An arginine on a helix, just past two consecutive prolines, marks this site on an antibiotic biosynthesis monooxygenase from Pseudomonadota. The binder is a nanobody (VHH), numbered sequentially along its chain rather than by an antibody scheme. All structures and binding effects described here are computed, and none has been tested by experiment.

Target sequence: MTSKVLTVVAQLTAKPGQEEELGRRLRNMIPPTRVEKGCINYDLHRSNDDPATWMFYENWESKEDLDAHIAAQHFTDFQKVKDEVLAKEMVVQYFSPIKGD

Starting nanobody: QVQLVESGGGLVQPGGSLRLSCAASGFTTEIYAKVDLGWFRQAPGQGLEAVAAIDAEEGQIYYADSVKGRFTISRDNSKNTLYLQMNSLRAEDTAVYYCAAKERAESGYEYSPTYWGQGTLVTVSS

A model of the two together, with the target as the first chain:
């Protein structure tokens, strides 16, 4: 009945002059995240309209797997320094895949 | 049918070195080249920690802050083997080390499992 897959769209906005540095830090999170339990995909994107805006498109097998990711050292290490590179709070949206019947 | 086998663990003194290997079977070399790989460790009473990881697409490498400058991850795709060179070992590096491999799904919603080895124990002690 209930879909277990959790879709995450996370948008990050760099401070002026920190666009490339934010990108480097975000790319650094990709390898450990992609091998985490329950990670279906972890794909980084950059806005075509605003070079300061970056976005992760993610799918996780469960909320528990996402919670483990949020608690993982590679994520929490970024959180410690995020104020050096982010212009504003990360915007995170959650979705569920819609199946056809 | 995919199997990962770690080797190279053991007892070593602080400041010493070990090289871990993770041999993968059940992948063709073409598929292995597209597999994301990582080393994780679990100390007694602790959760799993990603130690180092290497992504297949761009070869991006990650190291945990606790191991930067001391550990080096590498892969030899011709041998389907992942390595972790561990130098300047410390007591806090004592853990069971696991390799992990993950195929990229063709569809965004298809889950490919993460394959795990059985682990190899590294003990750093006087």
């Amino acid at each position: 009945m209930t879909s277990k897959v959790l879709t995450v769209v996370a948008q990050l906005t760099a401070k002026p002059g920190q666009e490339e540095e934010l990108g480097r830090r975000l790319r650094n999170m990709i390898p450990p995240t992609r091998v985490e339990k329950g990670c279906i995909n972890y794909d980084l994107h950059r806005s075509n309209d605003d070079p300061a805006t970056w976005m992760f498109y993610e799918n996780w097998e469960s909320k528990e797997d996402l919670d483990a990711h949020i608690a993982a050292q590679h994520f929490t290490d970024f959180q410690k320094v995020k104020d050096e590179v982010l212009a504003k709070e990360m915007v995170v949206q959650y979705f569920s895949p819609i199946k056809g019947d | 049918q995919v199997q990962l086998v770690e080797s190279g663990g053991g007892l070593v003194q602080p400041g010493g070195s070990l090289r871990l290997s993770c041999a993968a079977s059940g992948f063709t070399t073409e598929i292995y080249a597209k597999v994301d790989l990582g080393w994780f460790r679990q100390a007694p009473g602790q959760g799993l920690e990603a130690v180092a990881a290497i992504d297949a697409e761009e070869g991006q490498i990650y190291y945990a802050d606790s191991v930067k400058g001391r550990f080096t991850i590498s892969r030899d795709n011709s041998k389907n083997t992942l390595y972790l060179q561990m130098n300047s070992l410390r007591a806090e590096d004592t853990a069971v080390y696991y390799c992990a491999a993950k195929e990229r799904a063709e569809s965004g919603y298809e889950y490919s499992p993460t394959y795990w080895g059985q682990g190899t124990l590294v003990t750093v002690s006087s």

That arginine is the target's Arg34. At the start, it forms salt bridges with the binder's Asp55 and Glu57 in CDR2 and touches Asp36 in CDR1. CDR2 also covers the target's Pro31 and Pro32, while CDR3 reaches from target Val35 across neighboring loops and strands. Each step is made on the working design, the best variant so far, and is judged against it.

The first step, D36T/A53E, is computed to be strongly unfavorable. Beforehand, binder Asp36 rests against target Arg34, and Ala53 in CDR2 lies on the target's proline pair. Afterward, the nanobody cannot be placed reliably. A carboxylate facing nonpolar proline rings is a plausible cause, but the effects of the two replacements cannot be separated. Neither is kept.

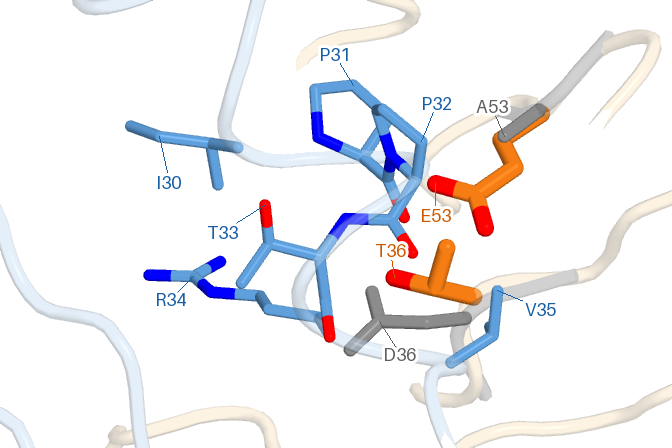
D36T/A53E laid onto the earlier pose near target Pro31, Pro32 and Arg34, with old side chains gray, new ones orange and target residues blue. Only one of the repeated predictions is pictured each time, with dashes for its possible hydrogen bonds; the discussion ignores those that don't recur across predictions.

With I61Y in CDR2, the modelled interaction gets weaker. Isoleucine and tyrosine alike only graze the target's Asn28 and Pro31, so the larger ring gains nothing locally. Elsewhere, binder Glu57 loses its salt bridge to target Arg34, which suggests an indirect cost through the seating of the loop. Ile61 stays.

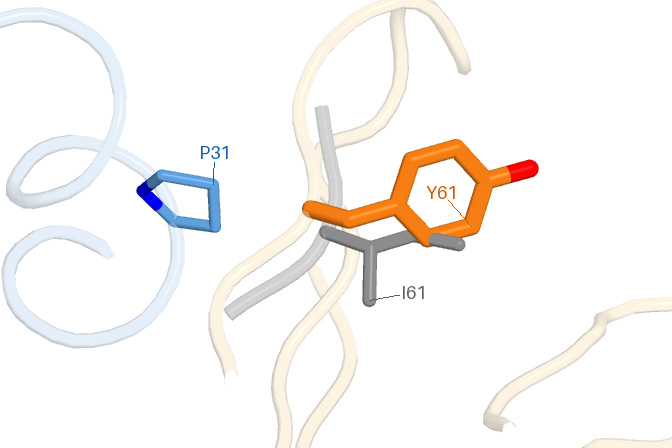
I61Y beside the target's Pro31.

D36I/A53M comes out behind in the prediction. Both nonpolar side chains touch more of the target: Ile36 adds Pro31 and Val35 to its contact with Arg34, and Met53 reaches Val35 as well as the prolines. However, binder Asp55 and Gln60 come off target Pro31, and Glu57 no longer pairs with target Arg34. The added packing apparently fails to repay the disturbance to CDR2, and the pair is dropped.

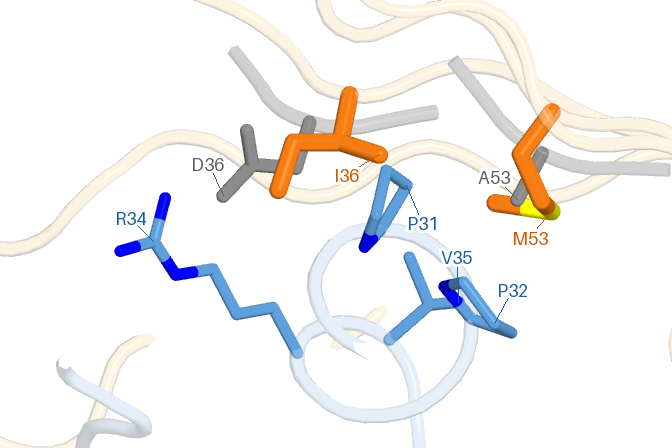
D36I/A53M with target Pro31, Pro32, Arg34 and Val35.

A53S falls far behind in the prediction. Serine touches the target's Pro31 and Pro32 just as alanine does, but binder Asp36 and Glu57 lose their hold on target Arg34, and Asp55 leaves Pro31. Binder Lys68 also ends up near the like charge of target Arg24. A hydroxyl may sit poorly on the proline rings and shift the residues around it, so Ala53 is retained.

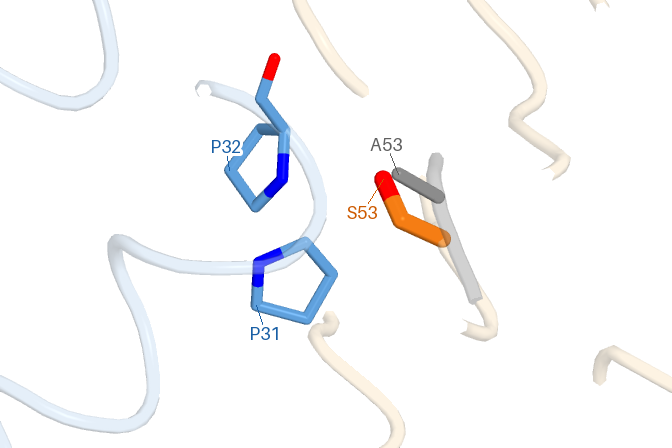
A53S at the target's Pro31 and Pro32.

G108D, in CDR3, leaves the modelled interaction essentially unchanged. Glycine only skims the target's Ile40, Asn41 and Asn59, and aspartate brushes Ile40 alone, finding no partner for its charge. Binder Tyr111 loses contact with target Gly38 at no evident cost. The working design keeps its glycine.

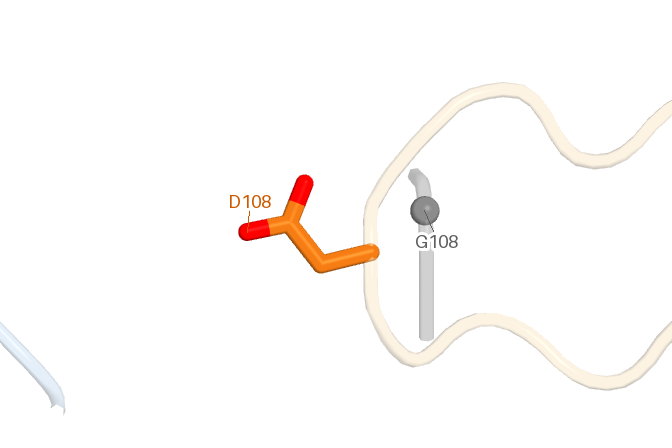
G108D, with the old binder laid onto the new pose and no target residue near enough to draw.

K102I makes the modelled interaction much weaker. This CDR3 lysine lies against target Val35 and donates a hydrogen bond to the backbone of target Cys39. With isoleucine, no dependable binding arrangement emerges. The branched side chain is suitably nonpolar for valine but has neither lysine's reach nor its amino group, which may be what the position needs. Lys102 remains.

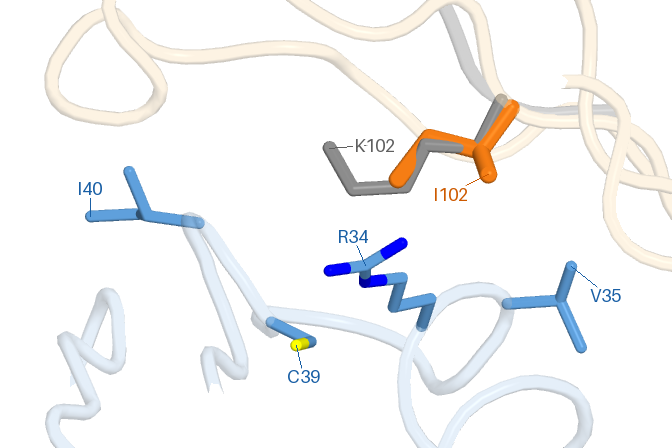
K102I among target Arg34, Val35, Cys39 and Ile40.

Y111R, also in CDR3, comes out ahead in the prediction. Tyrosine sits against the target's Gly38 and Glu61. Arginine keeps the Glu61 contact and adds a hydrogen bond to the backbone of target Ser3. Its length probably brings that backbone within range, and its positive charge should suit the nearby glutamate, although no salt bridge appears here. Y111R enters the working design.

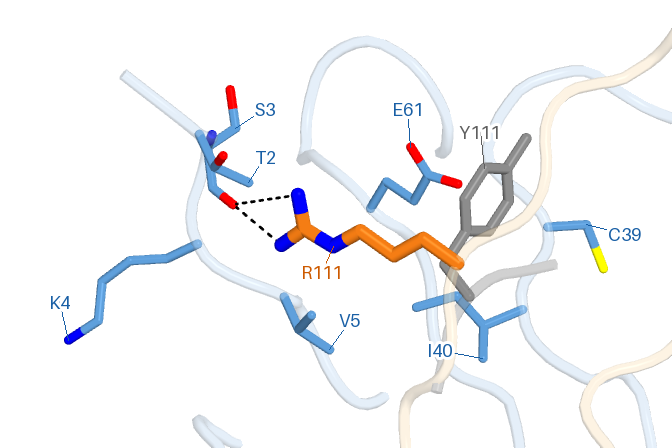
Y111R with nearby target residues, including Ser3, Val5 and Glu61.

The CDR3 pair K102D/E110M is computed to be highly unfavorable. In the working design, Lys102 lies along target Val35 and Cys39, whereas Glu110 hardly reaches target Ile40. The variant has no trustworthy placement. A short acid is a poor stand-in for a long base, and K102I makes position 102 the likelier source, though E110M is not tested alone. Both are discarded.

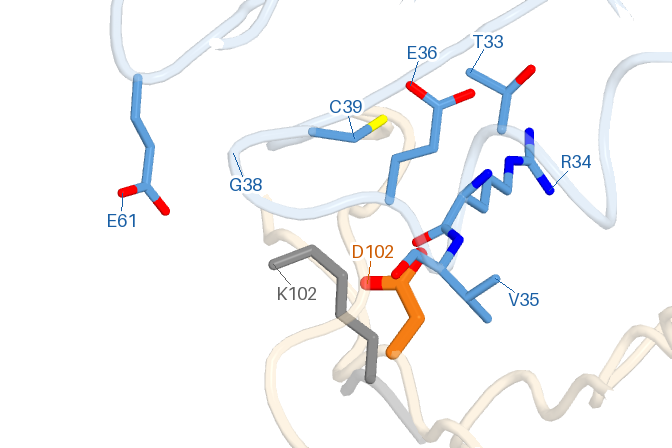
K102D laid onto the earlier pose near target Val35, Glu36 and Cys39.

With A53V, the modelled interaction gets far weaker. Valine still meets both target prolines, but target Arg34 loses its contact with binder Asp36 and its salt bridge with Asp55. A new hydrogen bond from binder Lys102 to the backbone of target Glu36 does not compensate, nor does a salt bridge from Arg111 to target Glu61. As with serine, a small change here seems to unsettle the fit around Arg34. Alanine stays.

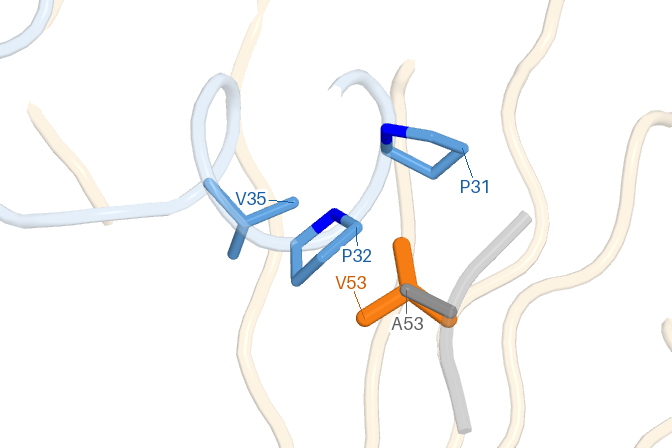
A53V facing target Pro31, Pro32 and Val35.

K102Y lands far behind in the prediction and is set aside. Where lysine lines the target's Val35 and Cys39, tyrosine yields no reliable complex from which to read contacts. A rigid ring, even one with a hydrogen bond donor, appears unable to replace a slender, flexible, positively charged chain.

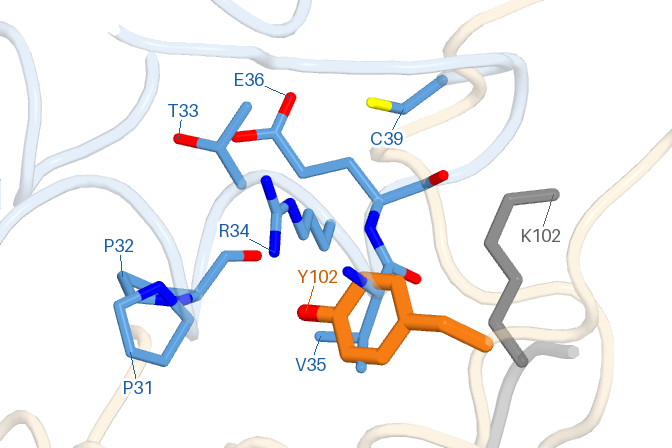
K102Y laid onto the earlier pose by target Arg34, Val35 and Cys39.

Y62W in CDR2 is computed to be unfavorable. Tryptophan covers the same target residues as tyrosine now does: Asn28, Pro31, Pro32 and His74. Binder Gln60 gains a hydrogen bond to the backbone of target Arg27, but the binder loses the Asp55 salt bridge to Arg34, the Lys102 contact with Cys39 and the Thr114 hydrogen bond to the Val35 backbone. Making room for the bigger ring may displace the nanobody. Tyr62 is kept.

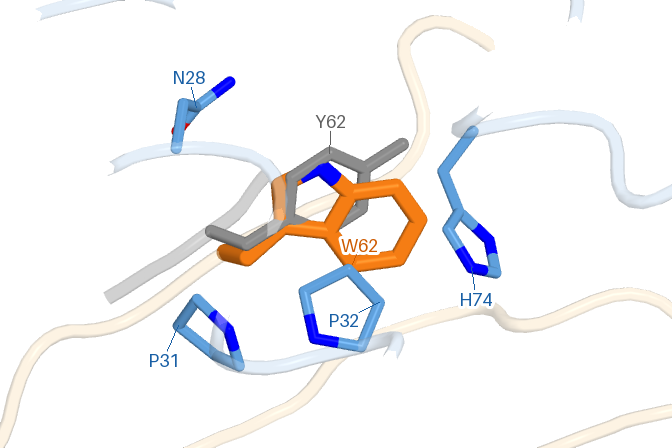
Y62W with the target's Asn28, Pro31, Pro32 and His74.

A105F comes out about level in the prediction. This CDR3 alanine makes only glancing contact with target Ile40, and phenylalanine finds no lasting contact at all. A nonpolar ring presumably offers little without a surface to lie on, and the replacement is not carried forward.

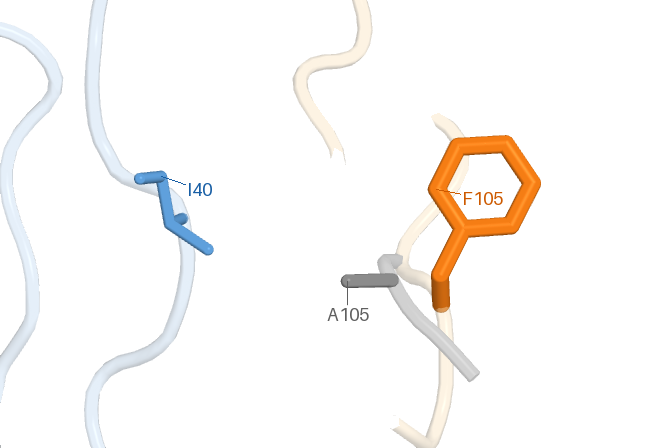
A105F near the target's Ile40.

Y62M/R104S weakens the modelled interaction sharply. Met62 holds on to target Asn28 and the prolines but loses His74. In CDR3, Arg104 had leaned on target Arg34 despite their like charges, and serine removes both the repulsion and the contact. Binder Gln60 again bonds to the backbone of target Arg27. Lost packing at either position could be responsible, and neither replacement is adopted.

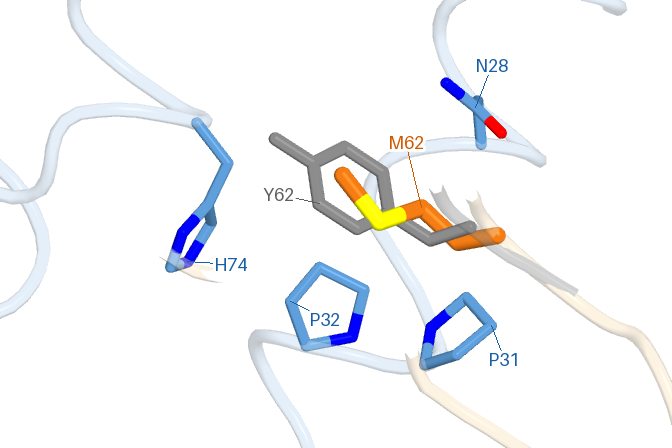
Y62M beside target Asn28, Pro31, Pro32 and His74.

On its own, Y62H is computed to be very unfavorable. Histidine stays on the target prolines and forms a hydrogen bond to the backbone of target Asn28, but it no longer touches His74. Methionine misses that residue too, while the less costly tryptophan reaches it, so spanning from the prolines to His74 probably matters. The working design retains tyrosine.

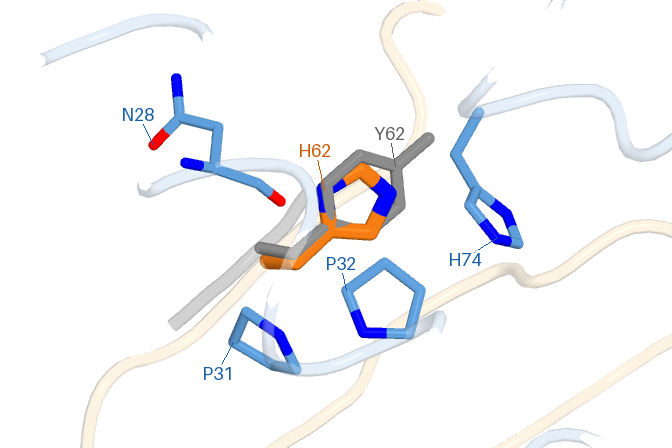
Y62H and the surrounding target residues Asn28, Pro31, Pro32 and His74.

With Q60L in CDR2, the modelled interaction gets stronger. Glutamine at this stage touches only target Pro31, whereas leucine fits against Arg27, Ile30 and Pro31. Together with the carbon stem of the arginine, this stretch of helix offers a largely nonpolar surface, which likely suits leucine better than an amide. Q60L joins Y111R in the working design.

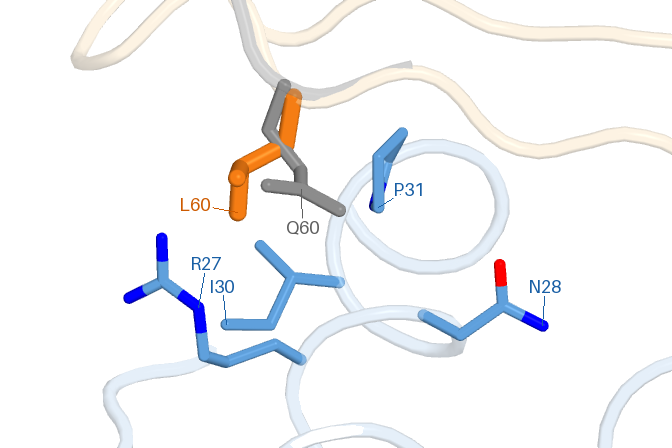
Q60L along target Arg27, Asn28, Ile30 and Pro31.

E58Q makes no appreciable difference to the prediction. The CDR2 glutamate forms a salt bridge with target Arg27, and glutamine has no persistent contact in its place. That ion pair seems to contribute little, perhaps because water competes well for both charges. Glu58 is left as it is.

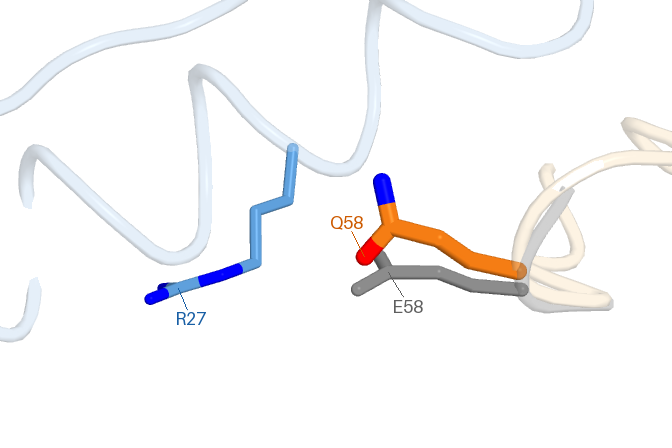
E58Q next to the target's Arg27.

E103R/G108L, both in CDR3, is computed to be favorable. Leu108 settles onto target Asn59 and Pro97, taking over from binder Tyr109, and binder Arg104 gains a salt bridge with target Asp43. Position 103 has no stable target contact before or after, but reversing its charge could influence the loop. The gain may come from a rearranged CDR3 and cannot be assigned to either replacement alone. Both are carried forward.

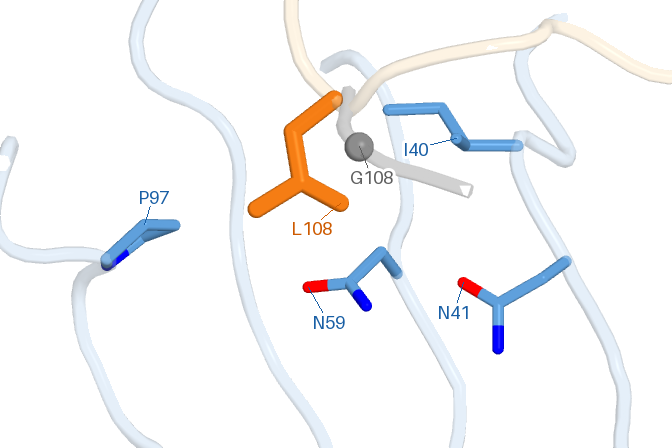
G108L near target Ile40, Asn41, Asn59 and Pro97, with the old binder laid onto the new pose.

D55Q/A105W comes out far behind in the prediction. Gln55 still touches target Pro31 but cannot form aspartate's salt bridge with Arg34, and binder Asp36 and Glu57 let go of that arginine too. Trp105 gains packing against target Ile40 and Glu61, binder Thr114 bonds to the backbone of target Glu36, and Glu57 escapes the like charge of target Asp43. The losses around Arg34 probably outweigh these gains, although neither replacement is isolated. The pair is rejected.

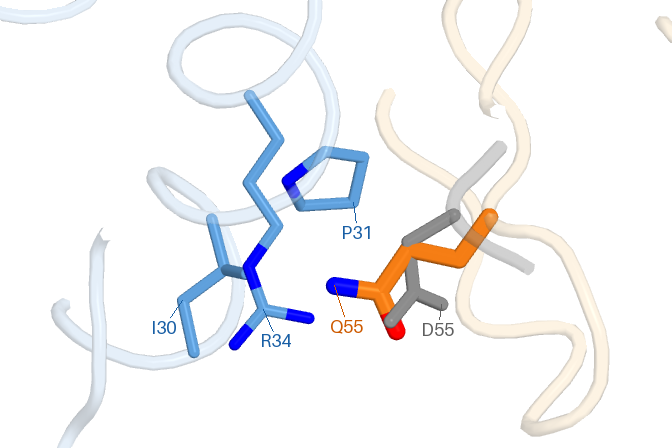
D55Q with target Ile30, Pro31 and Arg34.

The best design overall carries Q60L/E103R/G108L/Y111R. It is predicted to be far ahead of the start, and its interface is modelled with confidence.

Final nanobody: QVQLVESGGGLVQPGGSLRLSCAASGFTTEIYAKVDLGWFRQAPGQGLEAVAAIDAEEGLIYYADSVKGRFTISRDNSKNTLYLQMNSLRAEDTAVYYCAAKRRAESLYERSPTYWGQGTLVTVSS

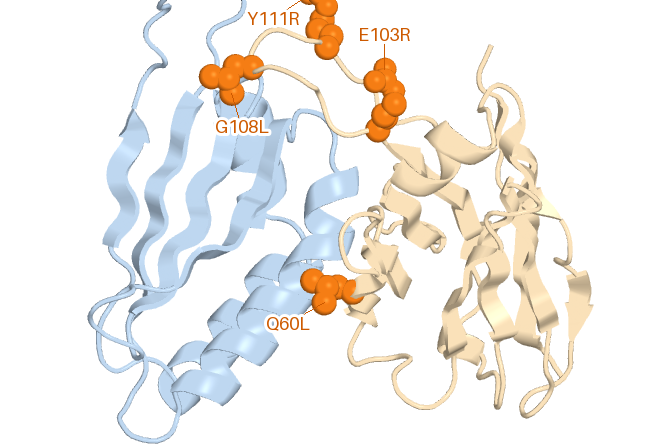
The whole final complex, with the target pale blue, the binder pale orange and side chains that differ from the start as orange spheres.

Against this target, the predictions favor a binder that surrounds Arg34 with acidic side chains: Asp55 and Glu57 for salt bridges, with Asp36 alongside. Every variant that loses one of those bridges falls behind, whereas the bridge from binder Glu58 to target Arg27 appears dispensable. Over the target's proline-bearing helix, they favor close, mostly nonpolar packing, with alanine at binder position 53, leucine at 60 and a tyrosine at 62 that extends to target His74.

In CDR3, the predictions favor lysine at 102 against target Val35 and Cys39, and leucine at 108 over target Asn59 and Pro97, tested only together with Arg103. Arginine is preferred to tyrosine at 111, though its contacts do not persist in the final model. They disfavor exchanging the binder's Ala53, Tyr62 or Lys102, even for fairly similar residues, and show no benefit from extra bulk at 61 or 105. New packing is expected to help most where it leaves the contacts around the target's Arg34 intact.